The target is an isochorismatase of siderophore biosynthesis from Alteromonadales, possibly just one domain of it.

Target sequence: MPLPKNISDPMPREALFINTTDRQFESEPGLSYQWLYDKVQALIEDYELDPEENLLIYGLDSLRMMRLASEFNKLGIRVTFEELGHEPTVVNWWALLQKKQKAIFIG

Starting minibinder: EEEEEEDDDDDDDEEIKKQFKDFAKSLQKLLRDKAANGDDDDDEDDEIIRNWIILLKSFLRYLKRNGGDPELIELVEKILRT

The two are predicted to dock like this:
Amino acid sequence: MPLPKNISDPMPREALFINTTDRQFESEPGLSYQWLYDKVQALIEDYELDPEENLLIYGLDSLRMMRLASEFNKLGIRVTFEELGHEPTVVNWWALLQKKQKAIFIG
Amino acid sequence: EEEEEEDDDDDDDEEIKKQFKDFAKSLQKLLRDKAANGDDDDDEDDEIIRNWIILLKSFLRYLKRNGGDPELIELVEKILRT
């Protein structure tokens, strides 16, 4: 009896559920994981983005990462190019952004 | 006291140069510390260094293609030889 593993309780990805009810993942309504994912996906349009993959393998370059760092800083999130380059994955970048947002909120 | 002229250079370009200089200093310090300590077993440091070297090479290519600051190019090339 293999395989009830594909019990698709389908995560409704575009779902109104995520935007309206789940506060766990979003302290601030302006930034979301999906927003970050879409932003990075646009930079690597030749590939389907894997959030755990090293973005340098997709050919993401220093200039784009520096501009991303600047863009985050304009939003008030003080990340550095060094920090983005430390582990350049969408998962790590999201965790980094959330950590920095917490630091701003506290103080 | 220095004042930048905003119309002579793109502010974005100066910000990128500053980010890179800070990055290059951090990389130089990491490489010197690793050499001085005699290869601590730092798998995380090795991955960080590898990622940063790839980024450094990417930036060097940008600088050469766009006529970047020659002193910055020389610094990058010096670091890459290490």
């Amino acid at each position: 009896m293999p395989l009830p593993k594909n019990i698709s309780d389908p995560m409704p990805r575009e779902a109104l559920f995520i935007n309206t009810t789940d506060r766990q993942f979003e302290s601030e309504p302006g930034l979301s994981y999906q927003w970050l994912y879409d932003k990075v996906q646009a930079l690597i349009e030749d590939y389907e983005l894997d959030p755990e993959e090293n973005l340098l393998i997709y050919g993401l370059d220093s200039l784009r990462m520096m501009r991303l760092a600047s863009e985050f800083n304009k939003l008030g999130i003080r990340v550095t190019f060094e920090e983005l380059g430390h582990e350049p994955t969408v998962v790590n970048w999201w965790a980094l952004l959330q950590k920095k947002q917490k630091a701003i909120f506290i103080g | 006291e220095e004042e930048e002229e905003e119309d002579d250079d793109d502010d974005d370009d100066e910000e990128i140069k500053k980010q890179f200089k800070d990055f290059a200093k951090s990389l130089q310090k990491l490489l010197r510390d690793k050499a001085a300590n005699g290869d601590d077993d730092d798998d995380e440091d090795d991955e960080i260094i590898r990622n940063w070297i790839i980024l450094l090479k990417s930036f060097l290519r940008y600088l050469k293609r766009n006529g970047g600051d020659p002193e910055l190019i020389e610094l990058v090339e010096k670091i890459l030889r290490t």

All structures and binding effects here were predicted by computer rather than measured.

The first variant combined S58G and F59R in the binder's second helix. Ser58 had hydrogen-bonded to the backbone of target Ser62, and Phe59 had rested against target Ser62 and Met66. The short version: likely much worse binding. No reliable pose emerged, so the starting design remained the baseline. Glycine tends to loosen helices and arginine put a charge beside a greasy methionine, so either could have been responsible.

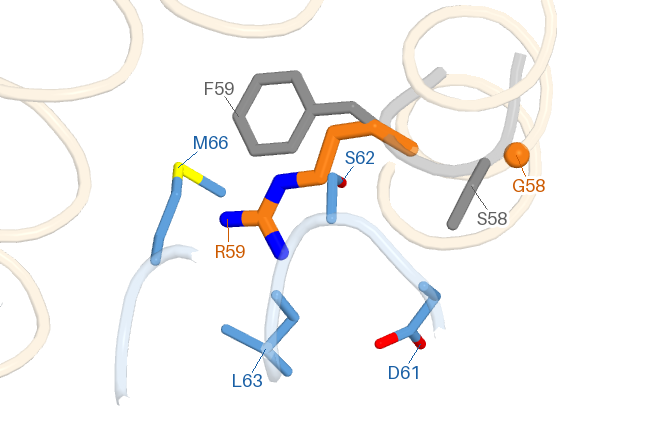
S58G and F59R by target Asp61, Ser62, Leu63 and Met66, with old side chains gray, new ones orange and target residues blue. Only one of the repeated predictions is pictured each time, with dashes for its possible hydrogen bonds; the description keeps to bonds found in a majority of the models.

Next came F20W with I54M. In the binder, Phe20 had touched target Met66 and Ile54 had touched target Leu56. Here's the takeaway: predicted binding deteriorated, and both were dropped. Trp20 reached target Phe81 as well as Met66, but Met54 only grazed Leu56. Binder Asp12 lost its salt bridge to target Arg67, and binder Gln19 lost its hydrogen bonds to target Ser70 and the Met66 backbone. The bulkier ring may have displaced the first helix, though the mutations weren't separated.

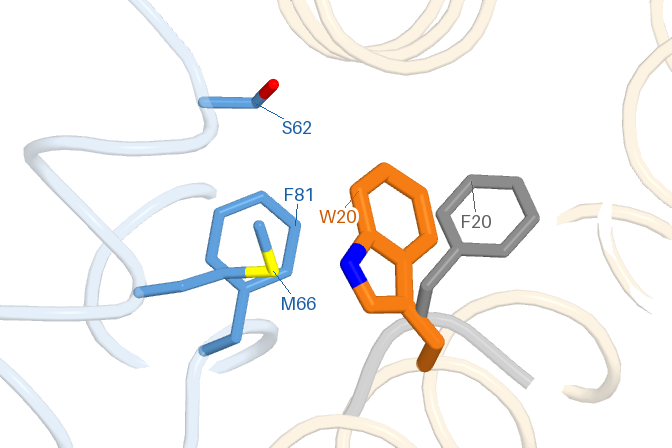
F20W with target Ser62, Met66 and Phe81.

E4L changed a binder loop glutamate that had no stable contact with the target. It was expected to leave binding about as it was, and wasn't kept. Leucine found no lasting partner either, which probably explained the indifference.

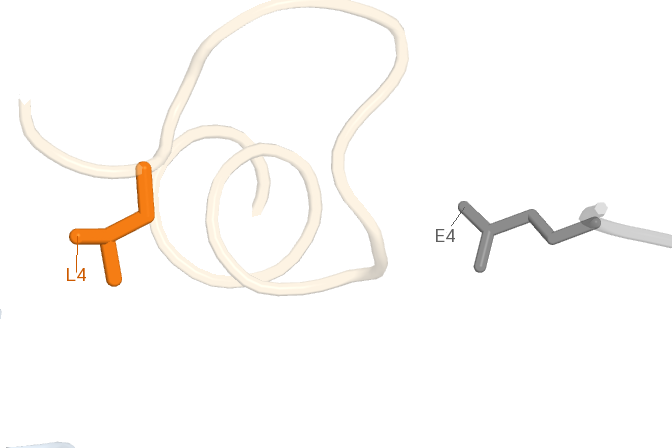
E4L, with the old binder overlaid on the new pose and no target residue near enough to draw.

I48M and F59V altered two second-helix residues: Ile48, which lay against target His86, and Phe59, over target Ser62 and Met66. In short, binding was likely worse, so the baseline stood. Met48 still touched His86, while Val59 gave up the ring's packing and made only a backbone hydrogen bond to Ser62. Binder Phe20 picked up contact with Ser62, but binder Gln19 and Leu55 lost their hydrogen bonds to the target. Valine was plausibly too small to cover Met66, although I48M could have contributed.

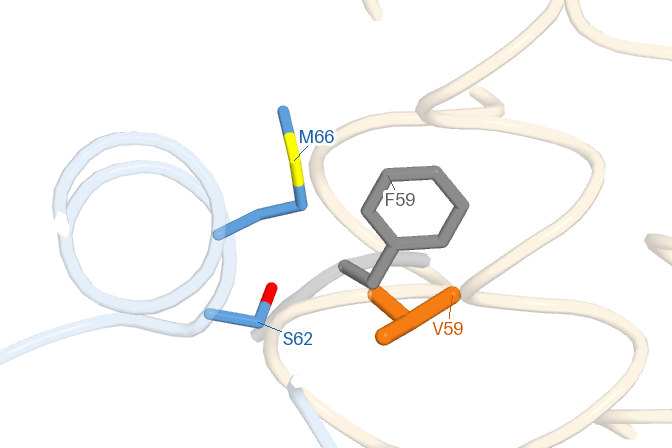
F59V with target Ser62 and Met66.

F20Y and S58M replaced the binder's Phe20, a partner of target Met66, and Ser58, which bonded to the target's Ser62 backbone. The takeaway was a drop in predicted binding, and neither was retained. Tyr20 hydrogen-bonded to Ser62 and contacted Met66 and Phe81 on the target, while Met58 leaned on target Asp61. The serine's hydrogen bond was gone, as was the one from binder Gln19 to the Met66 backbone. Those losses may have outweighed the new packing.

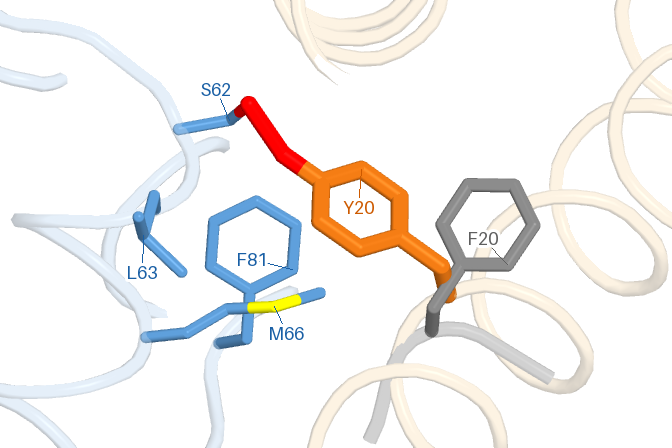
F20Y with target Ser62, Leu63, Met66 and Phe81.

I16D put an acid in the binder's first helix, where isoleucine had nestled against target Leu63 and Met66. This was expected to weaken binding and was discarded. Asp16 formed a salt bridge with target Arg67, but the hydrophobic contacts disappeared, and binder Gln19 let go of target Met66 and Ser70. An exposed ion pair was apparently poor payment for uncovering that nonpolar patch.

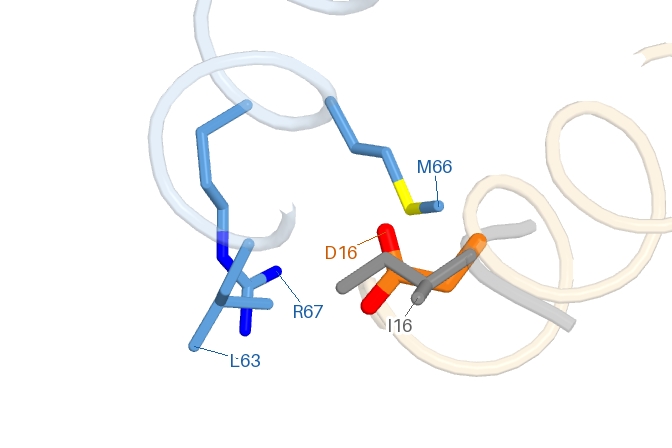
I16D with target Leu63, Met66 and Arg67.

L55V shortened a binder leucine that touched target Leu56, Ser62, Met65 and Phe81 and made a backbone hydrogen bond to Ser62. The short version for L55V: likely far worse binding. The complex had no dependable pose, and leucine stayed. Valine is also hydrophobic, but it branches close to the backbone and suits helices less well, so it probably couldn't fill this pocket.

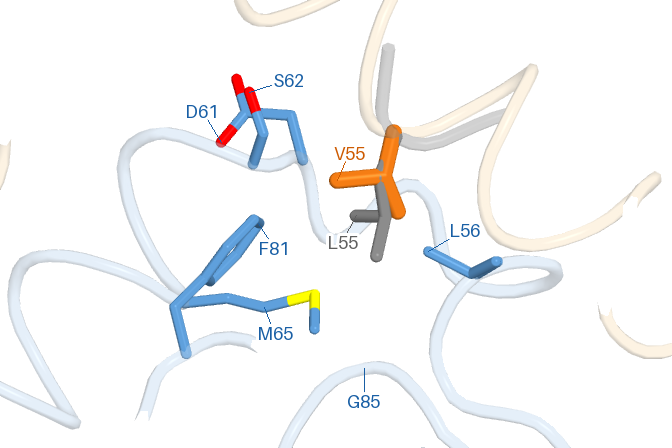
L55V with target Leu56, Asp61, Ser62, Met65, Phe81 and Gly85.

E74A removed a charge from the binder's third helix, at a position with no steady target partner. Here, predicted binding held roughly steady, and the baseline was unchanged. Alanine made no lasting contact either, consistent with a site outside the interface.

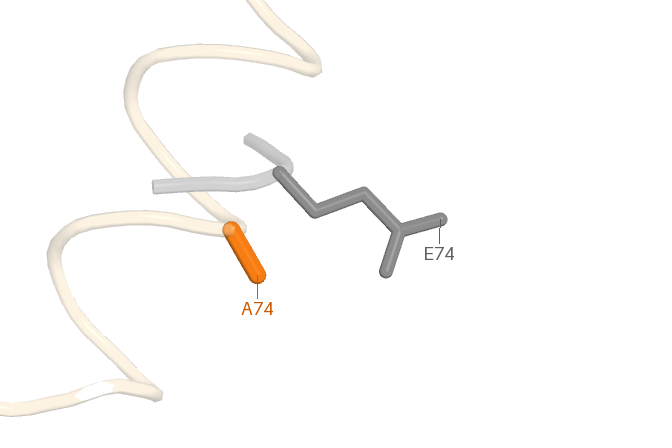
E74A, with no target residue close enough to show.

F59Y added a hydroxyl to the binder ring lying over target Ser62 and Met66. It was expected to improve binding and became the new baseline. Tyr59 kept both contacts, and binder Ile16 now also touched target Arg67. Retaining an aromatic ring probably preserved the cover that valine had failed to provide. No hydrogen bond from the hydroxyl to the target appeared, so the contacts didn't fully explain the gain.

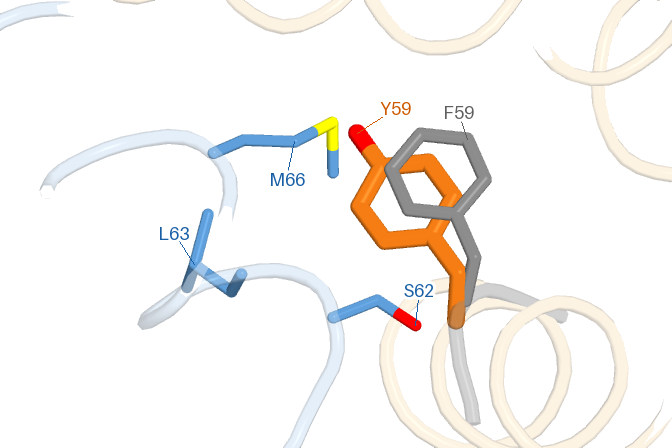
F59Y with target Ser62, Leu63 and Met66.

I48T made the binder residue beside target His86 smaller and more polar. In brief, there was likely no real change, and Ile48 stayed. Threonine maintained the packing and added a hydrogen bond to the histidine, which may simply have offset the lost hydrophobic surface.

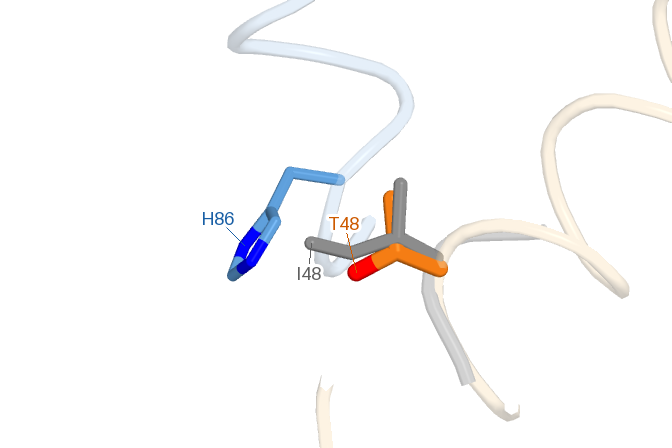
I48T with target His86.

W52H shrank a binder tryptophan that, in the current baseline, spanned target Glu82, Gly85 and His86 and hydrogen-bonded to the Glu82 backbone. The upshot was that predicted binding deteriorated sharply, so tryptophan remained. His52 touched only His86. In the other helix, binder Ile16 lost target Arg67 and binder Gln19 lost both hydrogen bonds. Glycine leaves an open patch on a helix for a broad ring to lie on, and histidine was probably too small to bridge it.

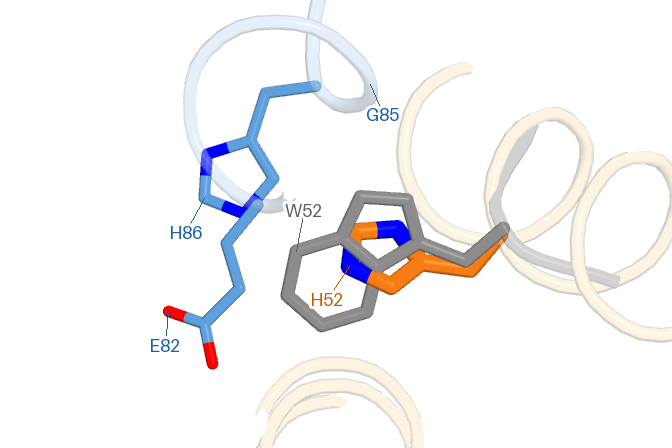
W52H with target Glu82, Gly85 and His86.

D22R and E47R turned two binder acids into arginines. Asp22 had only brushed target Glu82, and Glu47 had no persistent target contact. The pair was expected to improve binding, and both joined F59Y in the baseline. Arg22 made a salt bridge to Glu82, while Arg47 still had no steady partner. Replacing a like charge with an opposite one was the obvious explanation, but neither mutation was tested alone, and making this acidic binder less negative may also have mattered.

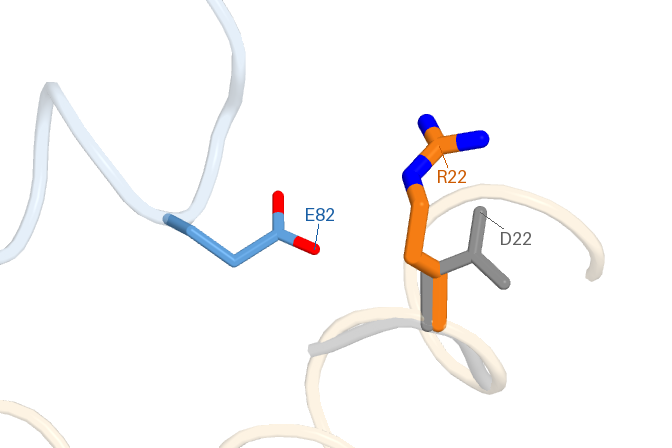
D22R with target Glu82.

W52Y tried another ring in place of the binder tryptophan covering target Glu82, Gly85 and His86. The short version: likely about the same binding, so Trp52 stayed. Tyrosine preserved all that packing and the bond to the Glu82 backbone, and also hydrogen-bonded to His86. Unlike histidine, it seemed long enough to do the same job.

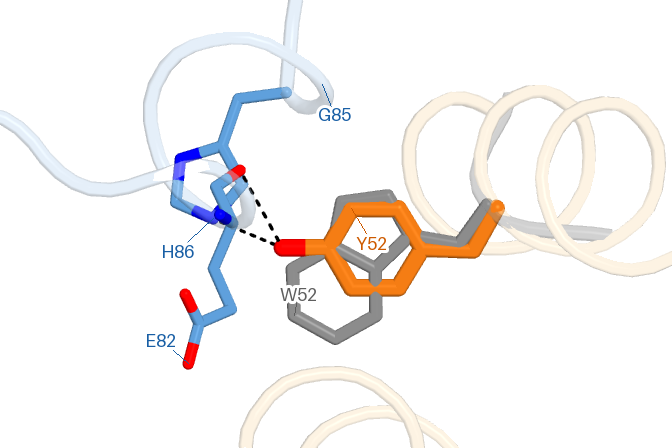
W52Y with target Glu82, Gly85 and His86.

W52Y was then paired with I16D. Binder Ile16 had been touching target Leu63, Met66 and Arg67, and Trp52 the target's Glu82, Gly85 and His86. This time the takeaway was weaker predicted binding, and the pair was set aside. Asp16 retained only Met66, while Tyr52 held Glu82 and Gly85 but not His86. Since W52Y alone had been neutral on this baseline, the aspartate was the likely culprit.

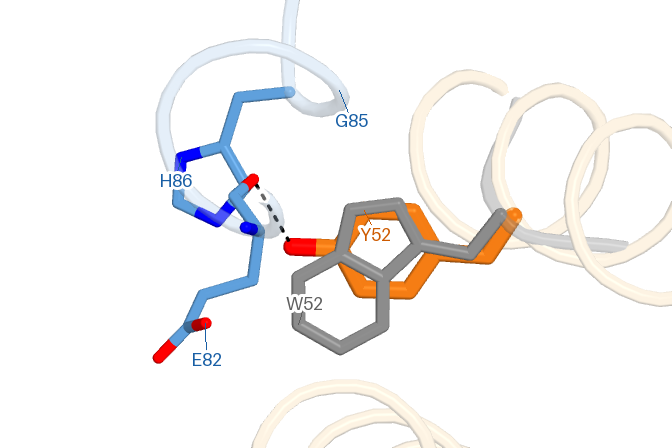
W52Y, in the variant also carrying I16D, with target Glu82, Gly85 and His86.

Another variant combined Q19E with I48T. Binder Gln19 had lain against target Met66 and hydrogen-bonded to its backbone and to target Ser70, and Ile48 had contacted target His86. The combination was expected to weaken binding greatly and wasn't adopted. Thr48 again bonded to His86. Glu19 still touched Met66 but swapped its hydrogen bonds for one to the target's Phe81 backbone, and also met target Thr80; binder Phe20 reached Phe81 too. With I48T neutral on the previous baseline, suspicion fell on Q19E. Glutamine's amide can donate a hydrogen bond to a backbone carbonyl, which a charged glutamate cannot.

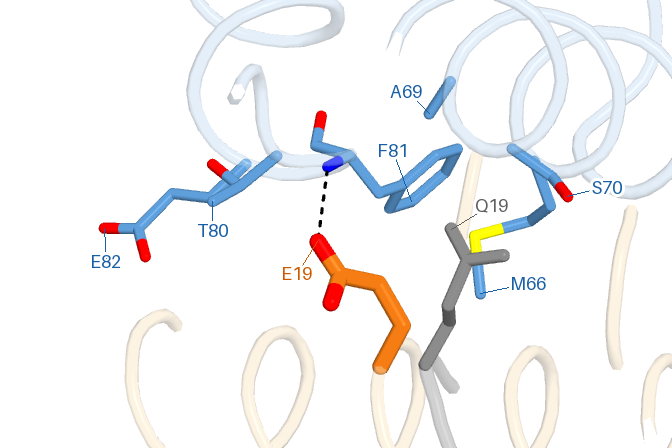
Q19E with target Met66, Ala69, Ser70, Thr80, Phe81 and Glu82.

E4L returned on the updated baseline, where the binder's Glu4 still lacked a stable target contact. In short, there was likely no change, and it was left out. As before, the leucine settled on nothing, suggesting that this loop position contributed little.

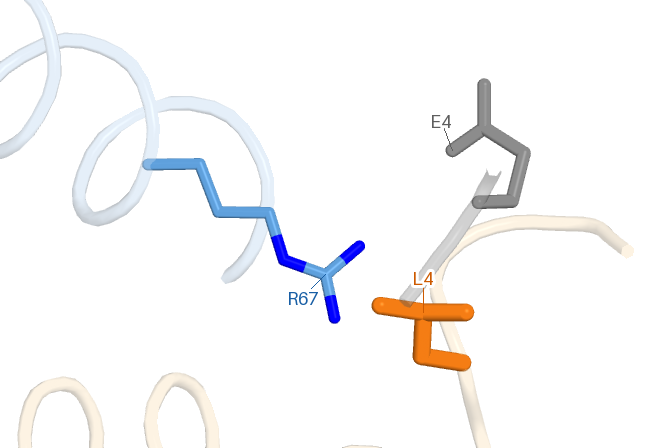
E4L near target Arg67, with the old binder superimposed on the new pose.

I16D and Q19E together put two acids on the binder's first helix. Ile16 had covered target Leu63, Met66 and Arg67, and Gln19 had bonded to target Ser70 and the Met66 backbone. The takeaway: predicted binding fell steeply, and the baseline stood. Asp16 touched only Met66, while Glu19 moved to target Thr80 and the Phe81 backbone. Binder Asp12 gained a salt bridge to target Lys74 and binder Phe20 met target Phe81, but binder Trp52 lost target His86. The changes suggested a helix pulled out of its former position, with new contacts that couldn't replace the old ones.

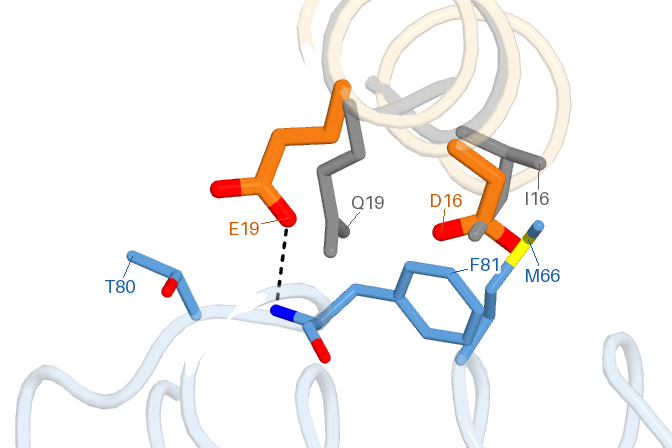
Q19E and I16D with target Met66, Thr80 and Phe81, the old binder overlaid on the new pose.

The best design overall carried F59Y, D22R and E47R. It had a confidently modelled interface and was predicted to bind far better than the starting design.

Final minibinder: EEEEEEDDDDDDDEEIKKQFKRFAKSLQKLLRDKAANGDDDDDEDDRIIRNWIILLKSYLRYLKRNGGDPELIELVEKILRT

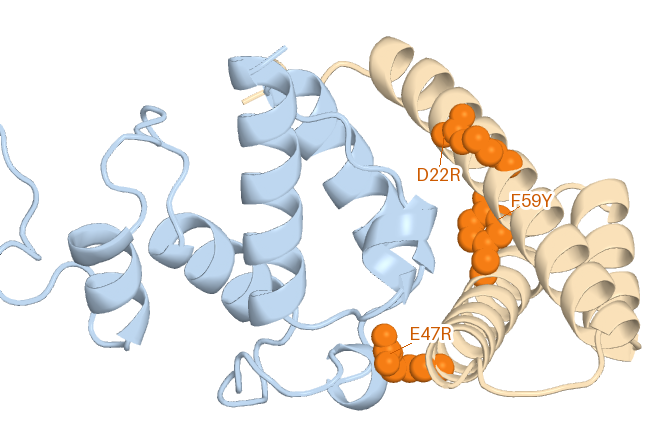
The whole final complex, with the target pale blue, the binder pale orange and the changed side chains as orange spheres.

For this target, the predictions favored nonpolar cover over Leu56, Leu63, Met65, Met66 and Phe81. On the binder, that meant leucine at 55, a hydrophobic residue such as isoleucine at 16, and an aromatic at 59, preferably tyrosine. Position 52 needed a large ring, tryptophan or tyrosine, across target Gly85. Around this core, they favored glutamine at 19 for target Ser70 and the Met66 backbone, and arginine at 22 facing target Glu82, which was tested only alongside Arg47. Binder Asp12, Phe23, Asn51 and Tyr62 also made contacts but were never varied.

The predictions disfavored acids at binder positions 16 and 19, valine at 55 and histidine at 52. Variants that enlarged Phe20, replaced Ser58 or Ile54, or removed the ring at 59 also fared worse, though each carried a second mutation. Position 48 tolerated threonine, and the swaps at 4 and 74 made little difference. A new salt bridge or hydrogen bond was no guarantee of better predicted binding, particularly when it came at the cost of the packing and hydrogen bonds around target Met66.